Student: The target is the core-binding (CB) domain-containing protein from Sphingobacterium.

Target sequence: MVSSEKIKNDYLKLLQLIEKEAANETTIQAYLNYLNNYKDRFINEDNIQHGQELREFLKGANRFSDEFSFSNQNISQIRTLINSIYESLNNS

Starting minibinder: SDEERRAAIADLREFASKYGRAAKVVNRGIEEMAKAKNPKEVFDVMGRIRDELAREVIEEAGEESEEVKAYIKELRKKFLYVTLLYATEKAQNQ

Folding the sequences together gives this model.
């Protein structure tokens, strides 16, 4: 069973790190805007359907992490959070 | 917004114009993303296009110098920006 509290907490942490990275980087700001749309969908009670959409997005976003210009300070934690959310959704 | 997306597309096309084959791949990717039904389809397009962009630039340049690699990296970044703007649009229209 997927722990929605763990996934929600990891997603909020990811948003915080992305916000710090987005300050002067247009592509990262667009990523943040997209992730905020998924945050709203996670409040919806149909978590299974929205969880699969987030899983597919995170699978794609992890493939493209090299194209973002994340700082060396935060890139490792950002990738770890993305993978953690993906694995949590995958084991539901 | 539509304005941000159109500006991003214009910037991408201008940057991609250095290599005609890569520019064709960019235009096809934009057309496919515009037709996508949801964010998943948009990101699937990105996955296919990013590899094609690298291949076409290398083939047209005839080399894989540090300059060509830097160009490919910037081209992929600009395409990812357009990708994210389309993905956000599709997410809002679901």
């Amino acid at each position: 069973m997927v722990s929605s509290e763990k996934i929600k907490n990891d997603y909020l942490k990811l948003l915080q790190l992305i916000e710090k990275e987005a300050a002067n980087e247009t592509t990262i700001q667009a990523y943040l805007n997209y992730l905020n749309n998924y945050k709203d969908r996670f409040i919806n009670e149909d978590n299974i359907q929205h969880g699969q959409e987030l899983r597919e997005f995170l699978k794609g976003a992890n493939r493209f992490s090299d194209e973002f210009s994340f700082s060396n300070q935060n890139i490792s934690q950002i990738r770890t959070l993305i993978n953690s959310i993906y694995e949590s959704l995958n084991n539901s | 917004s539509d304005e941000e997306r159109r500006a991003a597309i214009a910037d991408l096309r201008e940057f991609a114009s250095k290599y005609g084959r890569a520019a064709k791949v960019v235009n096809r990717g934009i057309e496919e993303m515009a037709k996508a039904k949801n964010p998943k389809e948009v990101f699937d397009v990105m996955g296919r296009i990013r590899d094609e962009l690298a291949r076409e630039v290398i083939e047209e340049a005839g080399e894989e110098s540090e300059e060509v690699k830097a160009y490919i990296k910037e081209l992929r970044k600009k395409f990812l920006y357009v990708t994210l703007l389309y993905a956000t649009e599709k997410a809002q229209n679901q």

Tutor: Every structure and binding outcome here is a prediction, with no measurement behind it.

Student: The first step is R50K. The binder's Arg50, in helix 3, lies against the target's Phe64 and forms a salt bridge with its Glu67. How does this edit change binding?

Tutor: It leaves predicted binding about as is. Lysine keeps both the Phe64 contact and the salt bridge, so either long, positive side chain seems to serve. Only improvements are carried forward, so the starting design remains the parent sequence.

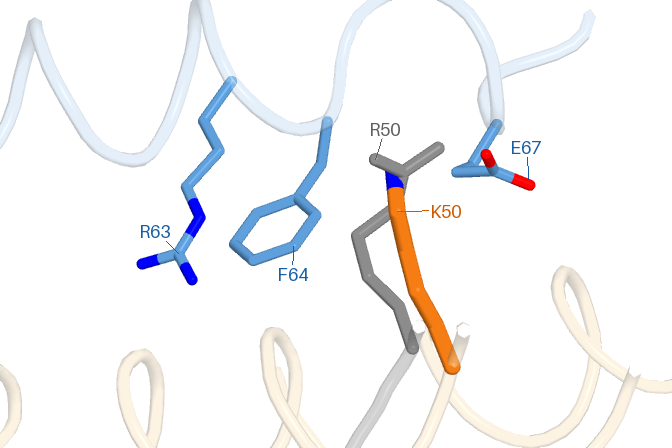
R50K beside target Arg63, Phe64 and Glu67, with the old side chain in gray, the new one in orange and target residues in blue. These views use one predicted model apiece and draw its polar contacts as dashes; the discussion ignores those that don't recur across predictions.

Student: Next come M46V and R50S together. Binder Met46, like Arg50, rests on target Phe64. Does the pair damage binding?

Tutor: It does; predicted binding suffers badly. Val46 still meets Phe64, but Ser50 only grazes target Glu67, and binder Leu80 loses contact with that glutamate. The missing salt bridge is a plausible cause, though the two edits can't be separated.

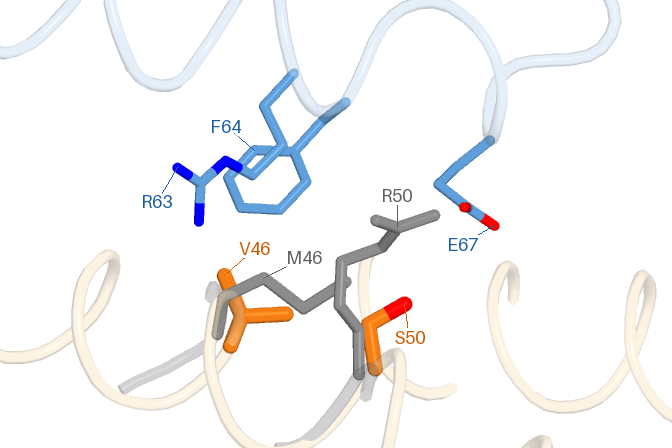
M46V and R50S, with target Arg63, Phe64 and Glu67.

Student: R5L changes the binder's helix 1, where Arg5 has no lasting contact with the target. Does it make the binder stickier?

Tutor: No, it is modelled as about equally sticky. Leucine doesn't engage the target either, which probably explains it.

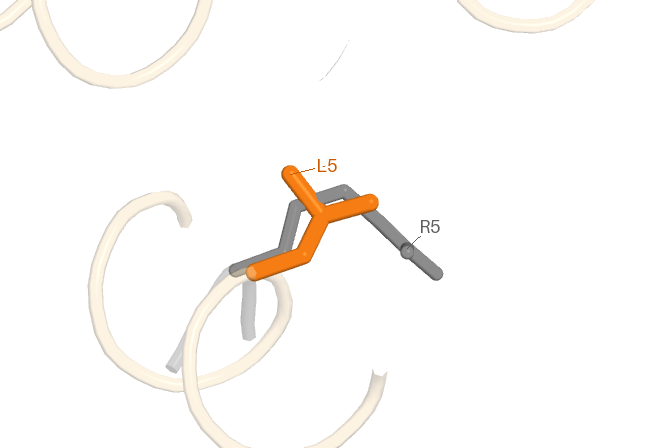
R5L, with no target residue near enough to show.

Student: R76K and L85Q are in helix 4. Binder Arg76 touches and forms a salt bridge with target Glu67, while Leu85 just brushes target Ala30. How is the thermodynamic favourability of binding affected?

Tutor: It is predicted to go down. Lys76 touches Glu67 without the salt bridge, and Gln85 still only brushes Ala30. Helix 3 also trades contacts with target Tyr34 and Glu56 for ones with Gly60, Ala61 and Phe64. The lost bridge or that rearrangement may matter, but neither edit can be singled out.

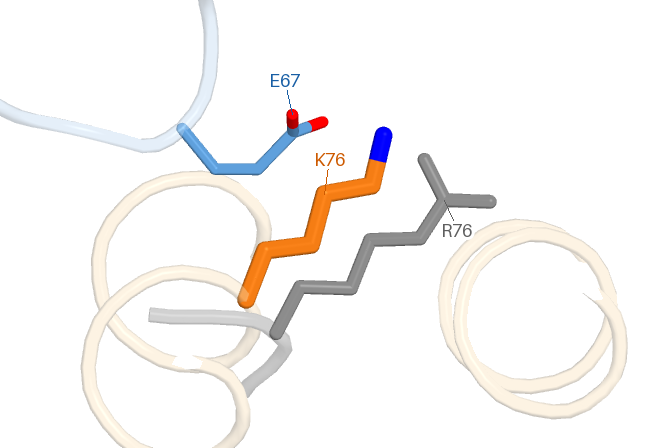
R76K, with target Glu67.

Student: The binder's Phe43, in helix 3, sits against target Tyr34 and Phe57. Does F43L favour or disfavour binding?

Tutor: It does neither in the predictions. Leu43 keeps Phe57 and loses Tyr34, while binder Lys40 leaves target Glu56 and binder Lys77 meets target Thr27. An aromatic ring appears dispensable at position 43.

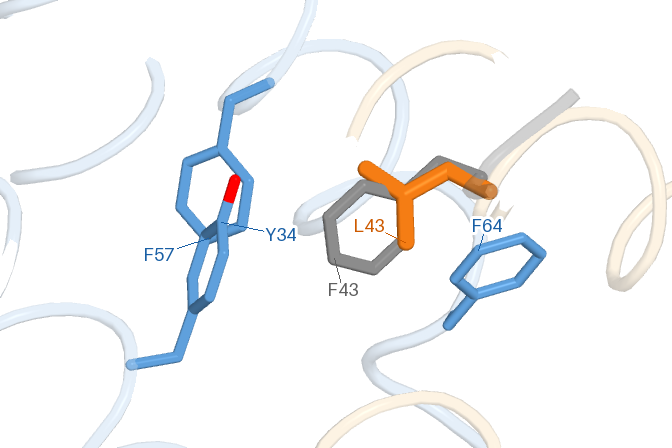
F43L, with target Tyr34, Phe57 and Phe64.

Student: F43Y adds a hydroxyl to that same ring beside Tyr34 and Phe57. Briefly, what does it do to binding?

Tutor: It erodes predicted binding. Tyr43 touches both target rings, although binder Pro39 loses its contact with Tyr34. Perhaps the polar hydroxyl is awkward to accommodate on this aromatic patch, but the contacts don't settle it.

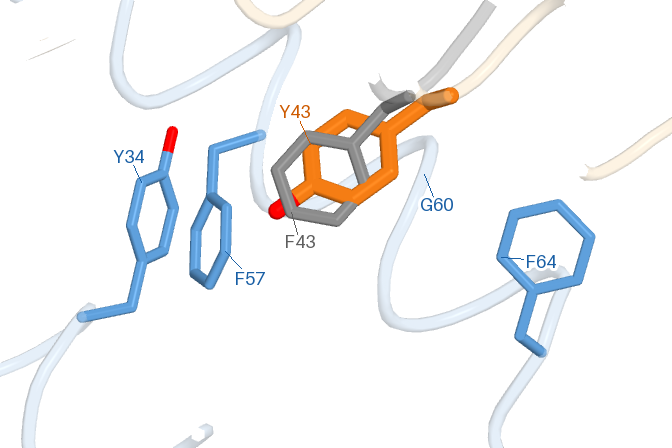
F43Y, with target Tyr34, Phe57, Gly60 and Phe64.

Student: The next step pairs K40R with F43V. Binder Lys40 leans on target Glu56, and Phe43 on the same two rings. Does this damage binding?

Tutor: It doesn't; predicted binding improves, and both edits enter the parent sequence. Arg40 forms a salt bridge with Glu56, despite the target's positive Lys59 nearby. Val43 lies on a different patch, target Gly60, Arg63 and Phe64. Binder Met46 gains Arg63 and binder Thr83 gains Phe64, while Arg50 leaves Phe64 and Arg76 loses its bridge. The new charge pair and a closer fit may both contribute.

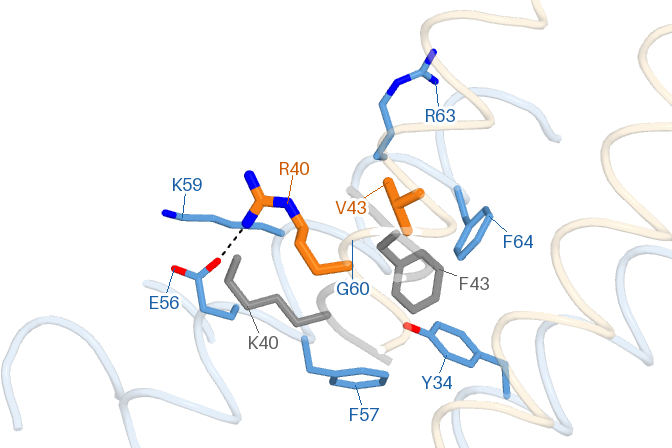
K40R and F43V, with target Tyr34, Glu56, Phe57, Lys59, Gly60, Arg63 and Phe64.

Student: V43F keeps Arg40 but restores phenylalanine in place of the valine on Gly60, Arg63 and Phe64. Is the binder stickier?

Tutor: No, it is predicted to be less sticky. The ring returns to target Tyr34 and Phe57, and the new Met46 and Thr83 contacts vanish, although Arg76 regains its bridge. So valine itself helps, at least alongside Arg40. Glycine has no side chain, and a compact residue over target Gly60 may let the helices settle closer.

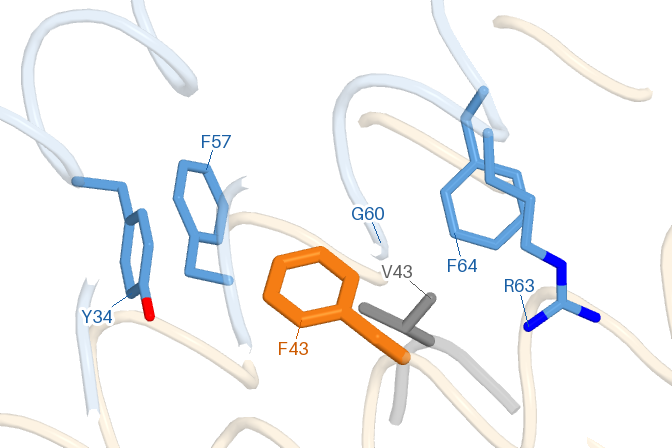
V43F, with target Tyr34, Phe57, Gly60, Arg63 and Phe64.

Student: Binder Leu84, in helix 4, nestles among target Ala30, Tyr31, Phe64 and Phe68. What does L84Y do to the favourability of binding?

Tutor: The computed favourability goes down. Tyr84 exchanges Phe64 for target Tyr34 and hydrogen-bonds to the backbone of target Ala61. Salt bridges appear elsewhere, but binder Val43 and Met46 lose target Arg63. The larger ring probably disturbs the hydrophobic fit by more than the polar contacts repay.

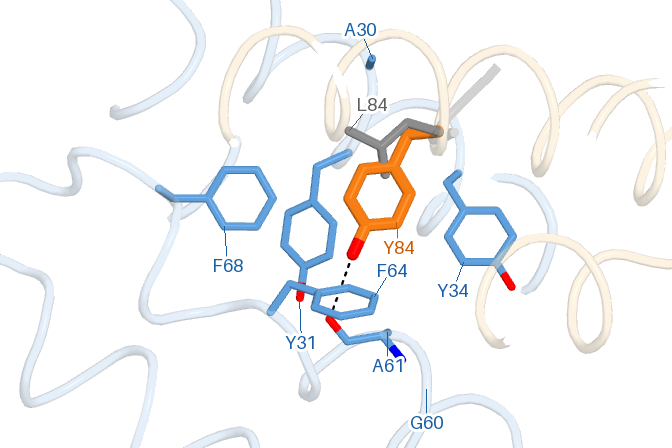
L84Y, with target Ala30, Tyr31, Tyr34, Ala61, Phe64 and Phe68.

Student: Ala22, in the binder's helix 2, makes no consistent target contact. Does A22G favour or disfavour binding?

Tutor: Neither, as modelled. Gly22 also stays out of the interface. Glycine tends to destabilise helices, but no such cost shows in this outcome.

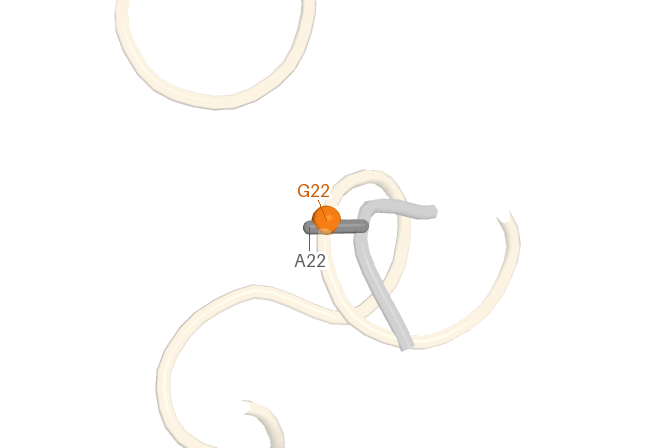
A22G, with no target residue close enough to draw.

Student: Binder Leu80, in helix 4, touches target Thr27, Phe64, Glu67 and Phe68. How does L80E change binding?

Tutor: It sharply erodes predicted binding. Glu80 loses Thr27 and Phe68, and stays against Phe64 and the negatively charged Glu67. It likely pays twice, for shedding water beside an aromatic ring and for approaching a like charge.

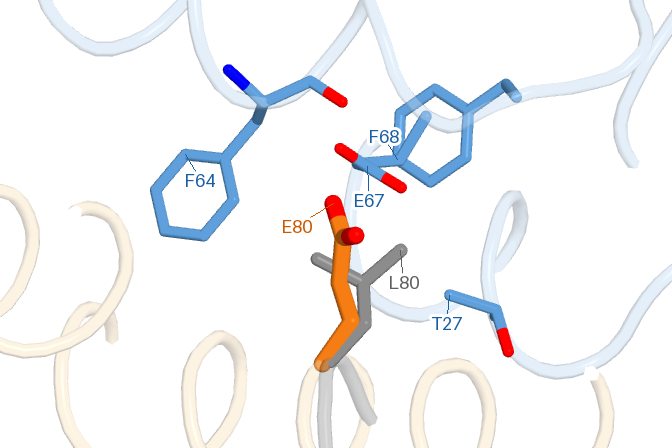
L80E, with target Thr27, Phe64, Glu67 and Phe68.

Student: Asp2, at the start of the binder's helix 1, has no regular partner on the target. Does D2N damage binding?

Tutor: It doesn't; predicted binding is stable. Asn2 finds no partner either, so the charge removed is probably too remote to matter.

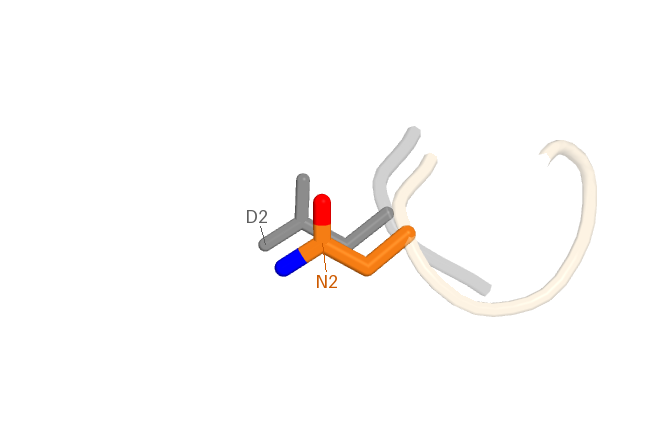
D2N, with no target residue within drawing range.

Student: Now take R50Q with Y81S. In the parent sequence, Arg50 bridges to target Glu67 and lies near the positive Arg63, while Tyr81 in helix 4 covers target Thr26, Thr27 and Ala30. Does the pair make the binder stickier?

Tutor: No, less sticky by prediction. Gln50 hardly reaches Glu67, and Ser81 replaces the ring's broad contact with a hydrogen bond to Thr27. Binder Arg76 recovers its bridge, but binder Ala91 loses target Tyr38. The lost charge, the lost ring or both could be responsible.

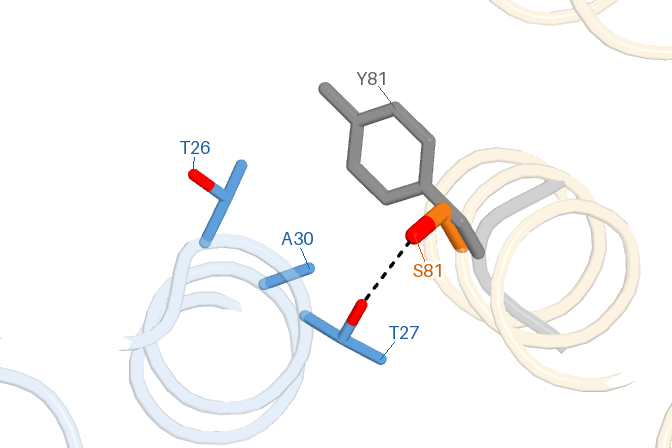
Y81S, with target Thr26, Thr27 and Ala30.

Student: L80I and L84V come together. Both binder leucines touch target Phe64 and Phe68, with Leu80 also on Thr27 and Glu67, and Leu84 on Ala30 and Tyr31. How is the favourability of binding affected?

Tutor: It is essentially unaffected in the predictions, so the parent sequence stands. Ile80 keeps Glu67 and Phe68, and Val84 gives up only Tyr31. Both remain hydrophobic, which may be why the pair is tolerated.

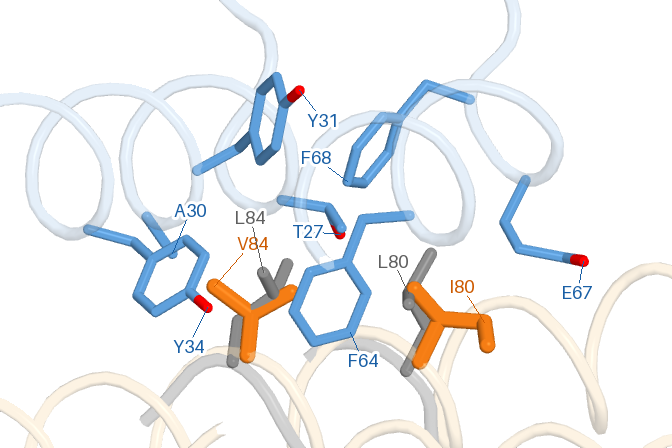
L80I and L84V, with target Thr27, Ala30, Tyr31, Phe64, Glu67 and Phe68.

Student: What about L80I alone, replacing the leucine on Thr27, Phe64, Glu67 and Phe68? Does it favour or disfavour binding?

Tutor: It favours predicted binding and joins the parent sequence. Ile80 keeps steady contact only with target Glu67. Binder Arg76 regains its salt bridge to that residue, while Arg50 keeps its own but lies less snugly against it. These contacts don't fully explain the gain, since the Arg76 bridge also returns in poorer designs. Comparison with the previous step suggests that L84V cancels the benefit.

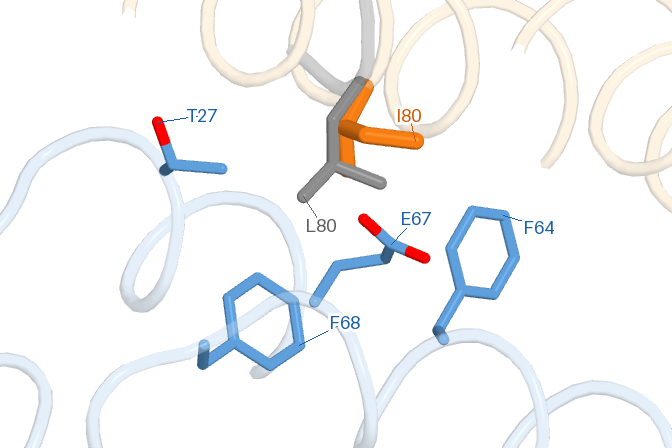
L80I, with target Thr27, Phe64, Glu67 and Phe68.

Student: R50K comes up again in this parent sequence, where Arg50 pairs with target Glu67 close to target Arg63. How does it change binding here?

Tutor: It leaves computed binding much as it is, so arginine stays. Lys50 rests against Glu67 and preserves the salt bridge, again suggesting that charge and reach are what count.

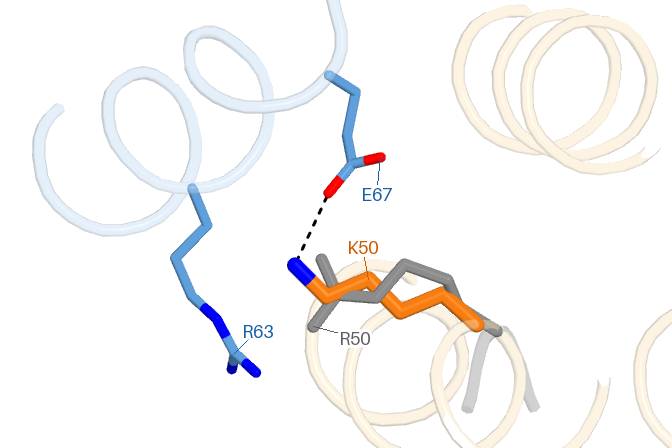
R50K, with target Arg63 and Glu67.

Student: Binder Ala91, near the end of helix 4, touches target Tyr38. Does A91V damage binding?

Tutor: It doesn't; modelled binding improves, and the edit is kept. Val91 reaches target Tyr34 and Asn37 as well as Tyr38. Binder Gln92 now meets Asn37 and Gln94 hydrogen-bonds to Tyr38, though Pro39 loses Tyr34. The extra methyl groups probably fill space beside the tyrosines and help seat the binder's tail.

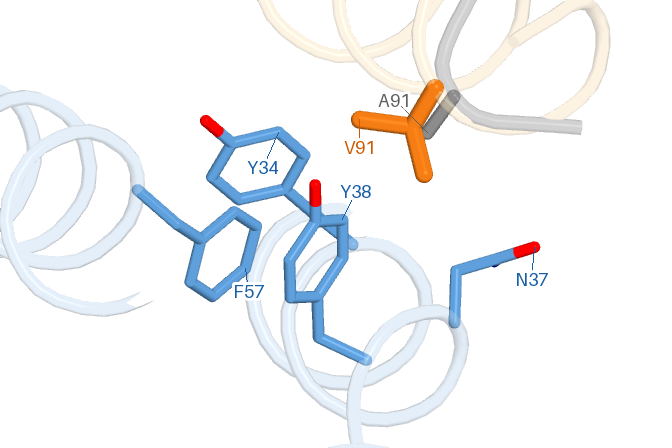
A91V, with target Tyr34, Asn37, Tyr38 and Phe57.

Student: Which design is best overall?

Tutor: The one carrying K40R, F43V, L80I and A91V. It is predicted to bind far better than the starting design, and its interface is modelled with confidence.

Final sequence: SDEERRAAIADLREFASKYGRAAKVVNRGIEEMAKAKNPREVVDVMGRIRDELAREVIEEAGEESEEVKAYIKELRKKFIYVTLLYATEKVQNQ

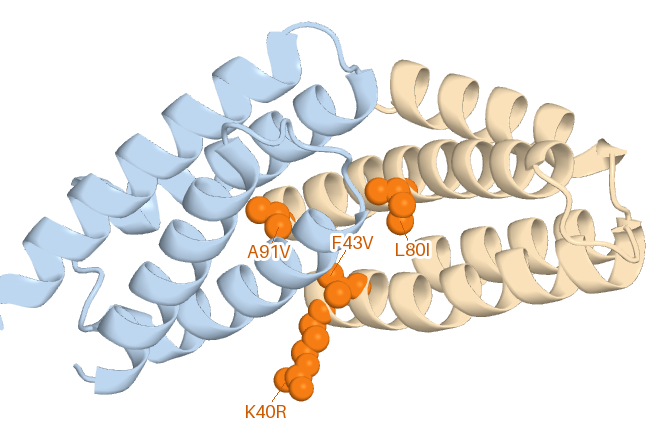
The whole final complex, with the target in pale blue, the binder in pale orange and side chains that differ from the start as orange spheres.

Student: So what does this target want from a binder?

Tutor: The predictions favour well-sized hydrophobic side chains on binder helices 3 and 4. A compact valine at 43 suits target Gly60, Arg63 and Phe64, with Met46 alongside. Isoleucine at 80 lies against target Glu67 and Phe68 in the final complex, leucine at 84 fills the aromatic cluster around Phe64, and valine at 91 meets Tyr34, Asn37 and Tyr38. Binder Tyr81 covers target Thr26, Thr27 and Ala30, though its contribution is never isolated.

Around that core, they favour positive residues facing the target's glutamates: Arg40 for Glu56, and arginine or lysine at 50, together with Arg76, for Glu67. Binder Lys77 also pairs with target Glu25, but no step tests it.

They argue strongly against a negative charge at 80, and also against aromatic rings in place of Val43 or Leu84. Both designs that remove the charge at 50 fare worse, although each carries a second edit. The edits away from the interface, at 2, 5 and 22, make little predicted difference.